The site on this collagen-like protein from Aquimarina posed a problem of mixed chemistry. Its strands and loops carried acidic side chains, which are costly to take out of water, close beside aromatic and aliphatic ones, and a nanobody had to accommodate both with the same few loops. All structures and shifts in binding described here came from computation, and no experiment checked them.

The target sequence was: MKKIFTLLCITTFMLTSCSNDDDTDFDTIGQSFEVDNVDFIGPEFAVNIPFPAGVEVFDADVVLVYRLEEVVNGNDVWEPLPTPLIILDSGGELTYRFNFTLNDVDILLDTPDIGLVGTNFTDNQVFRIVIVPSRFAQDSKIDFSDINAVQSALKLDF

The starting nanobody was: QVQLVESGGGLVQAGGSLRLSCAVSGRTVGPSVMGWFRQAPGKEREFVATIDVRKGEPLYADSVKGRFTISRDTAKNMVFLQMNSLKIEDTALYYCAVALVYLESGLPSPEYYDYWGQGTQVTVSS

In silico complex, binder last:
Amino acid sequence: MKKIFTLLCITTFMLTSCSNDDDTDFDTIGQSFEVDNVDFIGPEFAVNIPFPAGVEVFDADVVLVYRLEEVVNGNDVWEPLPTPLIILDSGGELTYRFNFTLNDVDILLDTPDIGLVGTNFTDNQVFRIVIVPSRFAQDSKIDFSDINAVQSALKLDF
Amino acid sequence: QVQLVESGGGLVQAGGSLRLSCAVSGRTVGPSVMGWFRQAPGKEREFVATIDVRKGEPLYADSVKGRFTISRDTAKNMVFLQMNSLKIEDTALYYCAVALVYLESGLPSPEYYDYWGQGTQVTVSS
Repeated sequence: MKKIFTLLCITTFMLTSCSNDDDTDFDTIGQSFEVDNVDFIGPEFAVNIPFPAGVEVFDADVVLVYRLEEVVNGNDVWEPLPTPLIILDSGGELTYRFNFTLNDVDILLDTPDIGLVGTNFTDNQVFRIVIVPSRFAQDSKIDFSDINAVQSALKLDF
Repeated sequence: QVQLVESGGGLVQAGGSLRLSCAVSGRTVGPSVMGWFRQAPGKEREFVATIDVRKGEPLYADSVKGRFTISRDTAKNMVFLQMNSLKIEDTALYYCAVALVYLESGLPSPEYYDYWGQGTQVTVSS
């Protein structure tokens, strides 16, 4: 009687402990969100995007920004920011760049002559923002210019 | 400043239909998500339906699935809620809401939305 009771208690505690010790840190993987319908309006041609509820940025995190460049056969083509210099058929030139704080992201359209920049670059732009924990930001195996590689490595849902 | 103006509410008999409309105006950053919430007296504001503006993908609360259809007109910056087979339980103040960013986990949560309309009353009678 006592030996059976003792064995049952030990087994119960081990099973309960194993089940209750599953506090693996699922939430250390990156966070992401998308901003649609972004219009760049003068005189600054800049947009401030606060982090939404449910997204938290820590001091050591890195923020990445991608622009939807085009959709090809239903596939989104994403370009990392800062973009290289974009040269237009009009002779216009522009770049997209960003900066961030713990609270927001600013996305900026820089051009010497806004009159040469068409509405397909100033209107209805789409960006994806990815918050990368510092330990993943130092991983040289992750190609941060490729949003699909980042999405896979950080298990992001878009 | 963003303004949301709902219309199309009213009194309807059970089994009837209404179509709600919401027009969004006023800012340089348009919404990534448009949606409808409702609040009955003495209850918290509850999720009804949302639509992803870019891809047009809808999400519905289980209580309205199959009866309500959300749609949008991107050229006019409008969202619509077609409500069919209305029940007395659908009686509520219906709010249009928009979120400037798309975050899938936030879609059913009222706190995720940045701007709200004043609401339009829907009353379903027996």

Residues are numbered sequentially along each chain, not by an antibody scheme. In the starting model, CDR1 hydrogen-bonded to the target's D36, N37 and D39, CDR2 faced a cluster of charges, and CDR3 lay against F33, E34 and P52. Every change was made in the nanobody, and each mutant was compared with the incumbent, the best design up to that point.

The first mutant combined V29F in CDR1 with R54E in CDR2 and scored far below the starting design. The nanobody's V29 had rested against the target's V47, while R54 had formed salt bridges with the target's E34, D36 and D76 and lain along L68 and V126. The mutant could not be placed reliably. A carboxylate among those acids would probably be repelled, although the bulkier phenylalanine may have contributed too.

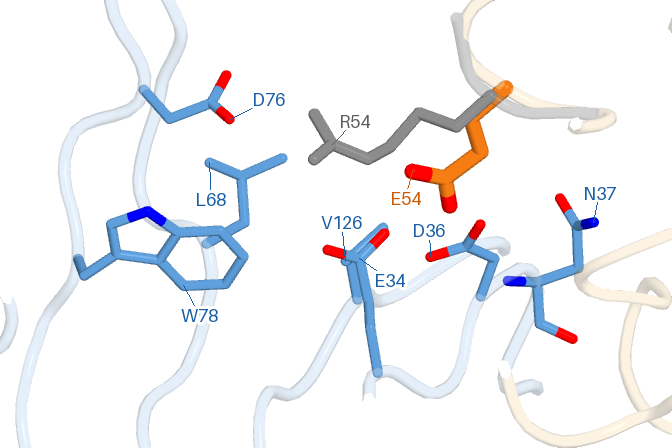
R54E laid onto the earlier pose near the target's E34, D36 and D76, with the old side chain gray, the new one orange and target residues blue. These views use one predicted model apiece and draw its polar contacts as dashes; the description keeps to bonds found in a majority of the models.

R54I, together with E104D in CDR3, was predicted to destabilize the complex severely. Isoleucine brought no charge to the acidic cluster, and the shortened side chain at 104 replaced one that had only grazed the target's D157 and F158. No dependable binding mode emerged. The missing arginine was the likelier cause, but this pair could not separate the effects.

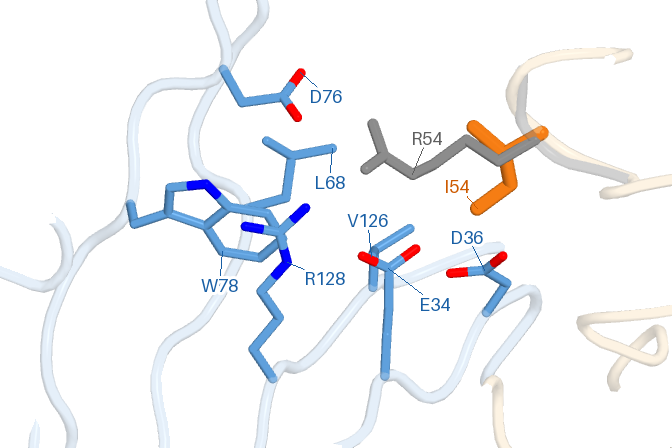
R54I superposed on the earlier pose, with the target's E34, D36, L68, D76 and V126.

R54T on its own also scored far below the incumbent. Threonine could offer a hydrogen bond, but had neither the reach nor the charge that arginine had presented to the target's carboxylates, and the model settled on no clear arrangement. Replacing R54 was thus enough by itself to lose the predicted interface.

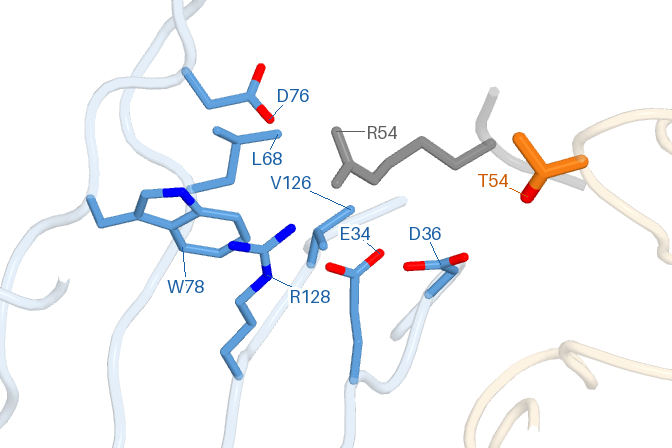
R54T among the target's E34, D36, D76 and R128.

R54M was expected to hurt badly. Methionine was a fair mimic of arginine's long, flexible stem and might have preserved the contact with the target's L68 and V126, yet the placement was again uncertain. With acidic, branched, polar and long nonpolar replacements all faring alike, I inferred that this position needed its positive charge, despite the target's own R128 nearby.

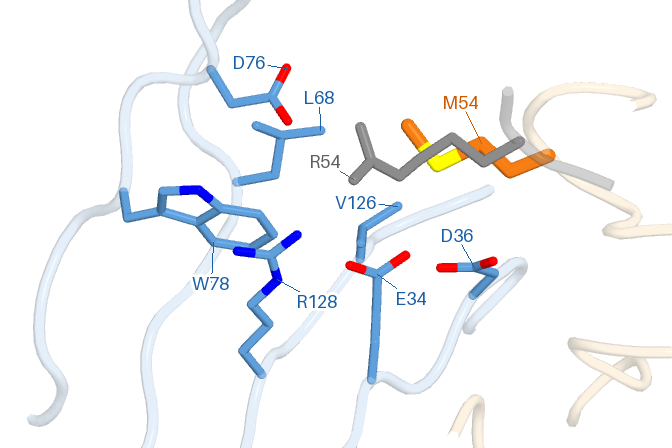
R54M beside the target's L68, V126, E34, D36 and D76.

K55R with E104P scored above the incumbent, and both changes were carried forward. The nanobody's K55 had paired with the target's D76, whereas R55 paired with E34, still close to R128. Proline at 104 made only a glancing contact with the target's D157, and the nanobody's Y102 gained a contact with F158. The new salt bridge, the removal of an acid near D157 or a stiffer CDR3 could each have been responsible.

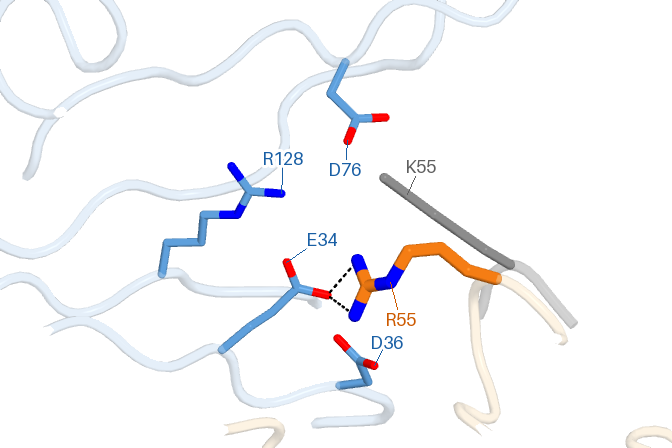
K55R with the target's E34, D36, D76 and R128.

Y102N in CDR3 was predicted to stabilize the complex and was kept. The tyrosine had leaned on the target's E34 and F158, and its main chain had hydrogen-bonded to that of E34. Asparagine retained that bond and the F158 contact but gave up the packing against E34, while the nanobody's R54 settled against the target's L68. The ring was evidently dispensable, and a smaller polar group may have left more room around the charged cluster.

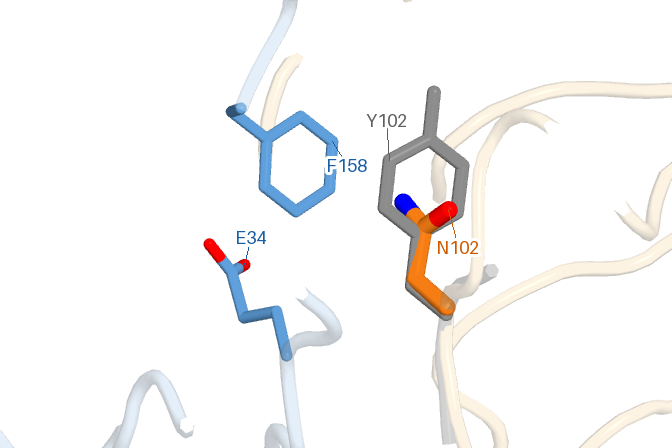
Y102N next to the target's E34 and F158.

L103I scored about level with the incumbent and was not adopted. Leucine had covered the target's F33, P52 and V55, and isoleucine kept F33 and P52 without reaching V55. Elsewhere, the nanobody's R55 picked up a salt bridge to the target's D76. Either aliphatic shape seemed adequate on this hydrophobic patch.

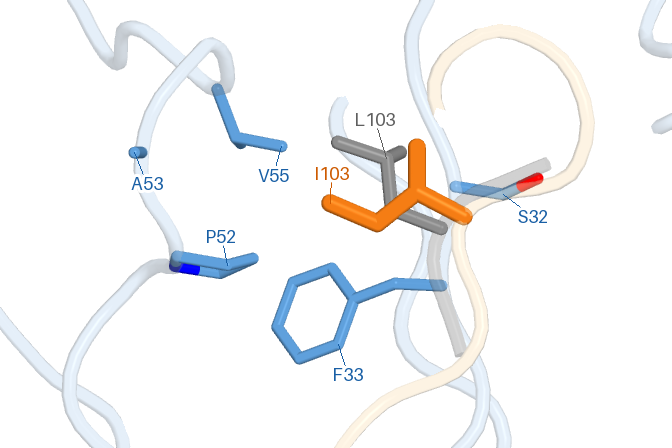
L103I with the target's F33, P52 and V55.

S32F in CDR1 was expected to hurt greatly. The nanobody's serine had sat snugly against the target's D36 and hydrogen-bonded to its backbone. Phenylalanine removed the hydroxyl and added a large ring, and no trustworthy complex was obtained, which suggested crowding, loss of the bond, or both.

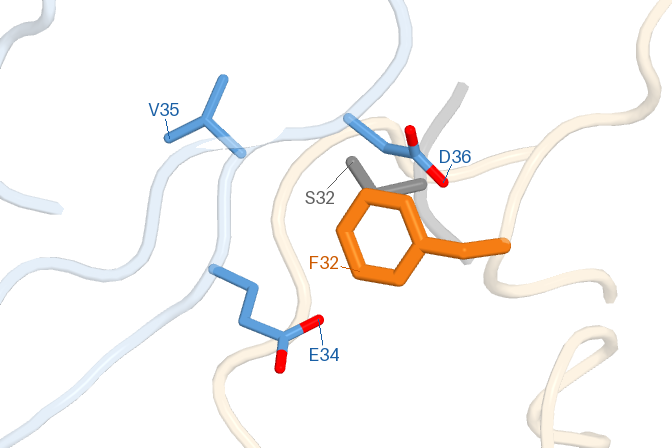
S32F alongside the target's E34, V35 and D36.

S32H likewise fell far below the incumbent in score, and its position on the target was unresolved. Histidine can form hydrogen bonds, so polarity alone did not stand in for the serine. Both rings were probably too large to fit against the target's D36 as the small hydroxyl had.

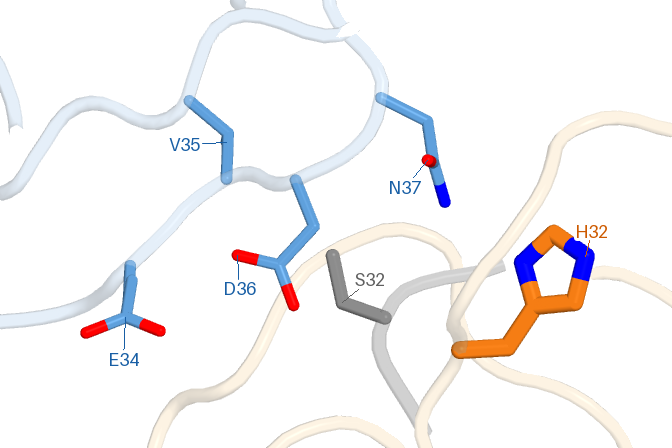
S32H near the target's E34, V35, D36 and N37.

Y112R in CDR3 left the predicted stability essentially unchanged, so the tyrosine stayed. It had merely brushed the target's P52 and A53. Arginine made firmer contact with A53, but the nanobody's L103 lost its contact with P52, and the two shifts may have cancelled.

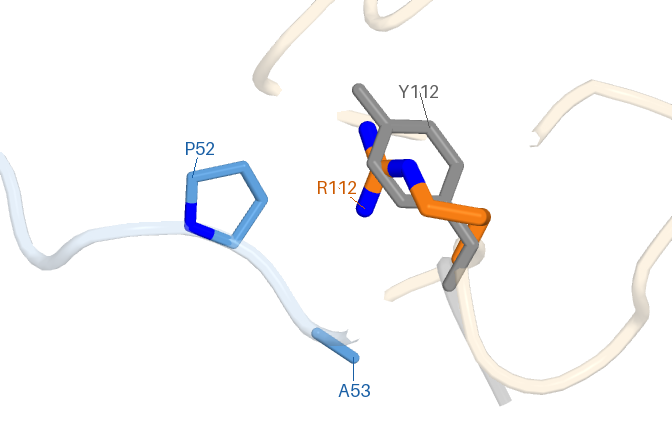
Y112R by the target's P52 and A53.

V101K was predicted to destabilize the complex markedly. The nanobody's valine had nestled against the target's F33 and P52, and with lysine no convincing pose was found. The likely penalty was an ammonium group pushed onto a nonpolar surface, where the target's overall acidity would be of little use.

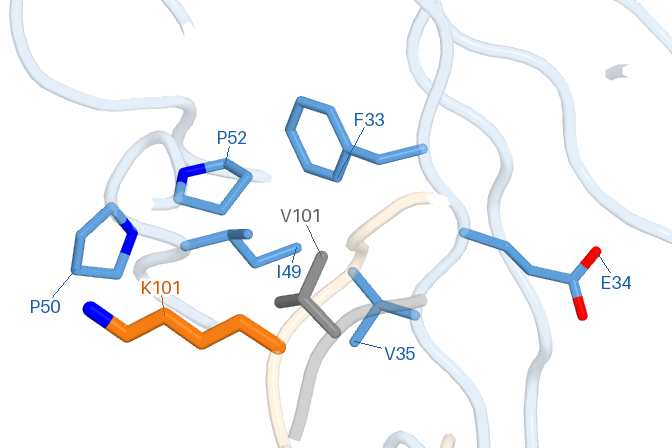
V101K overlaid on the earlier pose, with the target's F33, V35, I49 and P52.

V101Y paired with Y112S scored much the same as the incumbent, and neither change was retained. Y101 kept the target's F33 and P52, extended to V35, I49 and P50, and hydrogen-bonded to the P50 backbone, while S112 made no lasting contact. The nanobody's R55 gained a bridge to the target's D76, but R54 lost its bridge to D36 and L103 slipped off P52. Position 101 could therefore hold a large side chain, pointing to charge as lysine's problem, though the wider contact brought this pair no net gain.

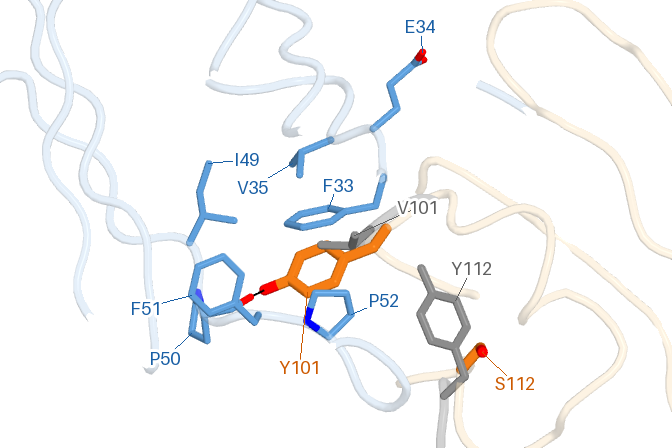
The V101Y, Y112S mutant with the target's F33, V35, I49, P50 and P52.

Y112M was expected to help, and this mutant became the incumbent. Methionine gave up even the tyrosine's light touch on the target's P52 and A53, while over in CDR1 the backbone of G30 gained a hydrogen bond to the target's N37. The local contacts did not explain the gain, and an indirect effect on loop conformation was only a possibility.

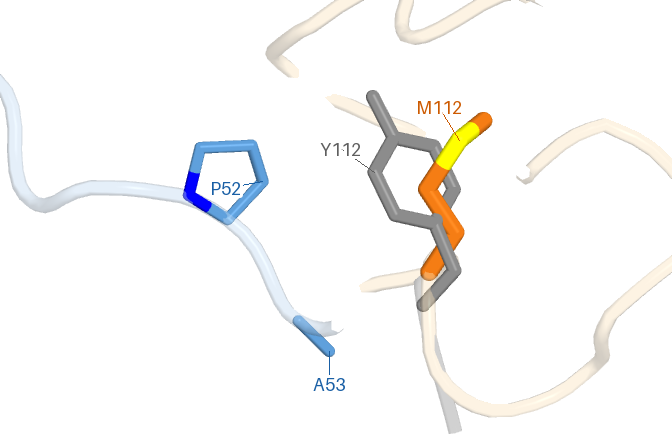
Y112M with the target's P52 and A53.

G56D in CDR2 and L100V in CDR3 together scored above the incumbent, and both were carried forward. Position 56 had no persistent target contact before or after. The leucine had skimmed the target's E34, V35 and D36, and valine skimmed only V35. The nanobody's G30 meanwhile exchanged its bond to N37 for a main-chain hydrogen bond with the target's D36. The loops may have seated better, but neither change could be credited individually.

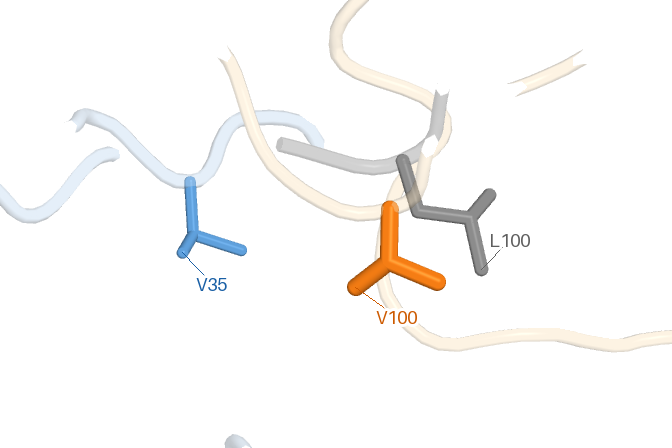
L100V beside the target's V35.

G30D in CDR1 with P104V in CDR3 was predicted to destabilize the complex substantially and was discarded. The pose moved: D30 lay against the target's N37 without glycine's backbone bond to D36, and V104 left F158 for the target's S32 and R128. Main-chain bonds formed from V104 and S105 to the target's S32, and R55 reached D76. However, the nanobody's P31 lost its bond to N37, N102 left F158, L103 left F33, and D52 came near the like-charged E34 of the target. Glycine and proline have unusual backbone preferences, so either replacement might have reshaped a loop, and the added acid could also have been repelled.

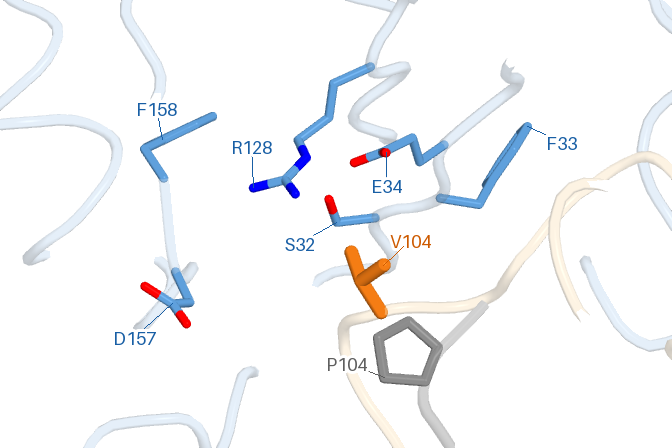
P104V with the target's S32, F33, R128 and F158.

The best design overall carried K55R, G56D, L100V, Y102N, E104P and Y112M. It scored far above the starting nanobody, and its interface was predicted with confidence.

Its sequence was: QVQLVESGGGLVQAGGSLRLSCAVSGRTVGPSVMGWFRQAPGKEREFVATIDVRRDEPLYADSVKGRFTISRDTAKNMVFLQMNSLKIEDTALYYCAVAVVNLPSGLPSPEMYDYWGQGTQVTVSS

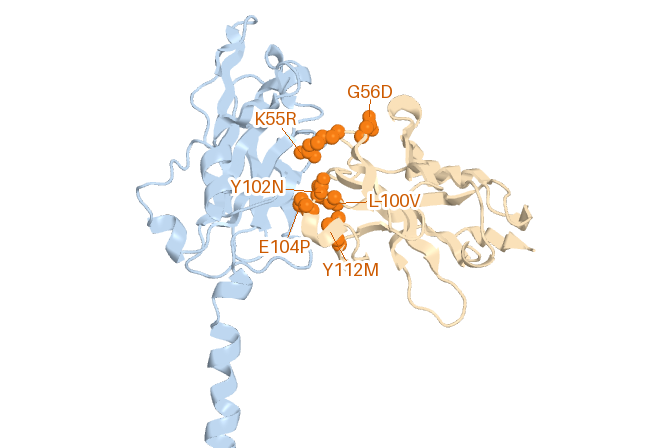
The final complex, with the target pale blue, the nanobody pale orange and side chains that differ from the start as orange spheres.

For this target, the predictions favored above all an arginine at nanobody position 54, bridging the target's E34, D36 and D76 with its stem against L68 and V126, supported by R55 toward E34. In CDR1 they favored a small serine at 32 and backbone bonds from G30 and P31 to the target's D36 and N37. In the final model, the nanobody's R27 also paired with the target's D39, and V29 rested on V47. In CDR3 they favored uncharged, hydrophobic side chains at 101 and 103 over the target's F33 and P52, asparagine at 102 with its main chain bonded to E34, and proline at 104 against F158. Position 112 did best as methionine, without needing direct contact. The predictions argued against removing the charge at 54, putting a ring at 32, placing lysine on the hydrophobic patch at 101, or replacing G30 and P104 together.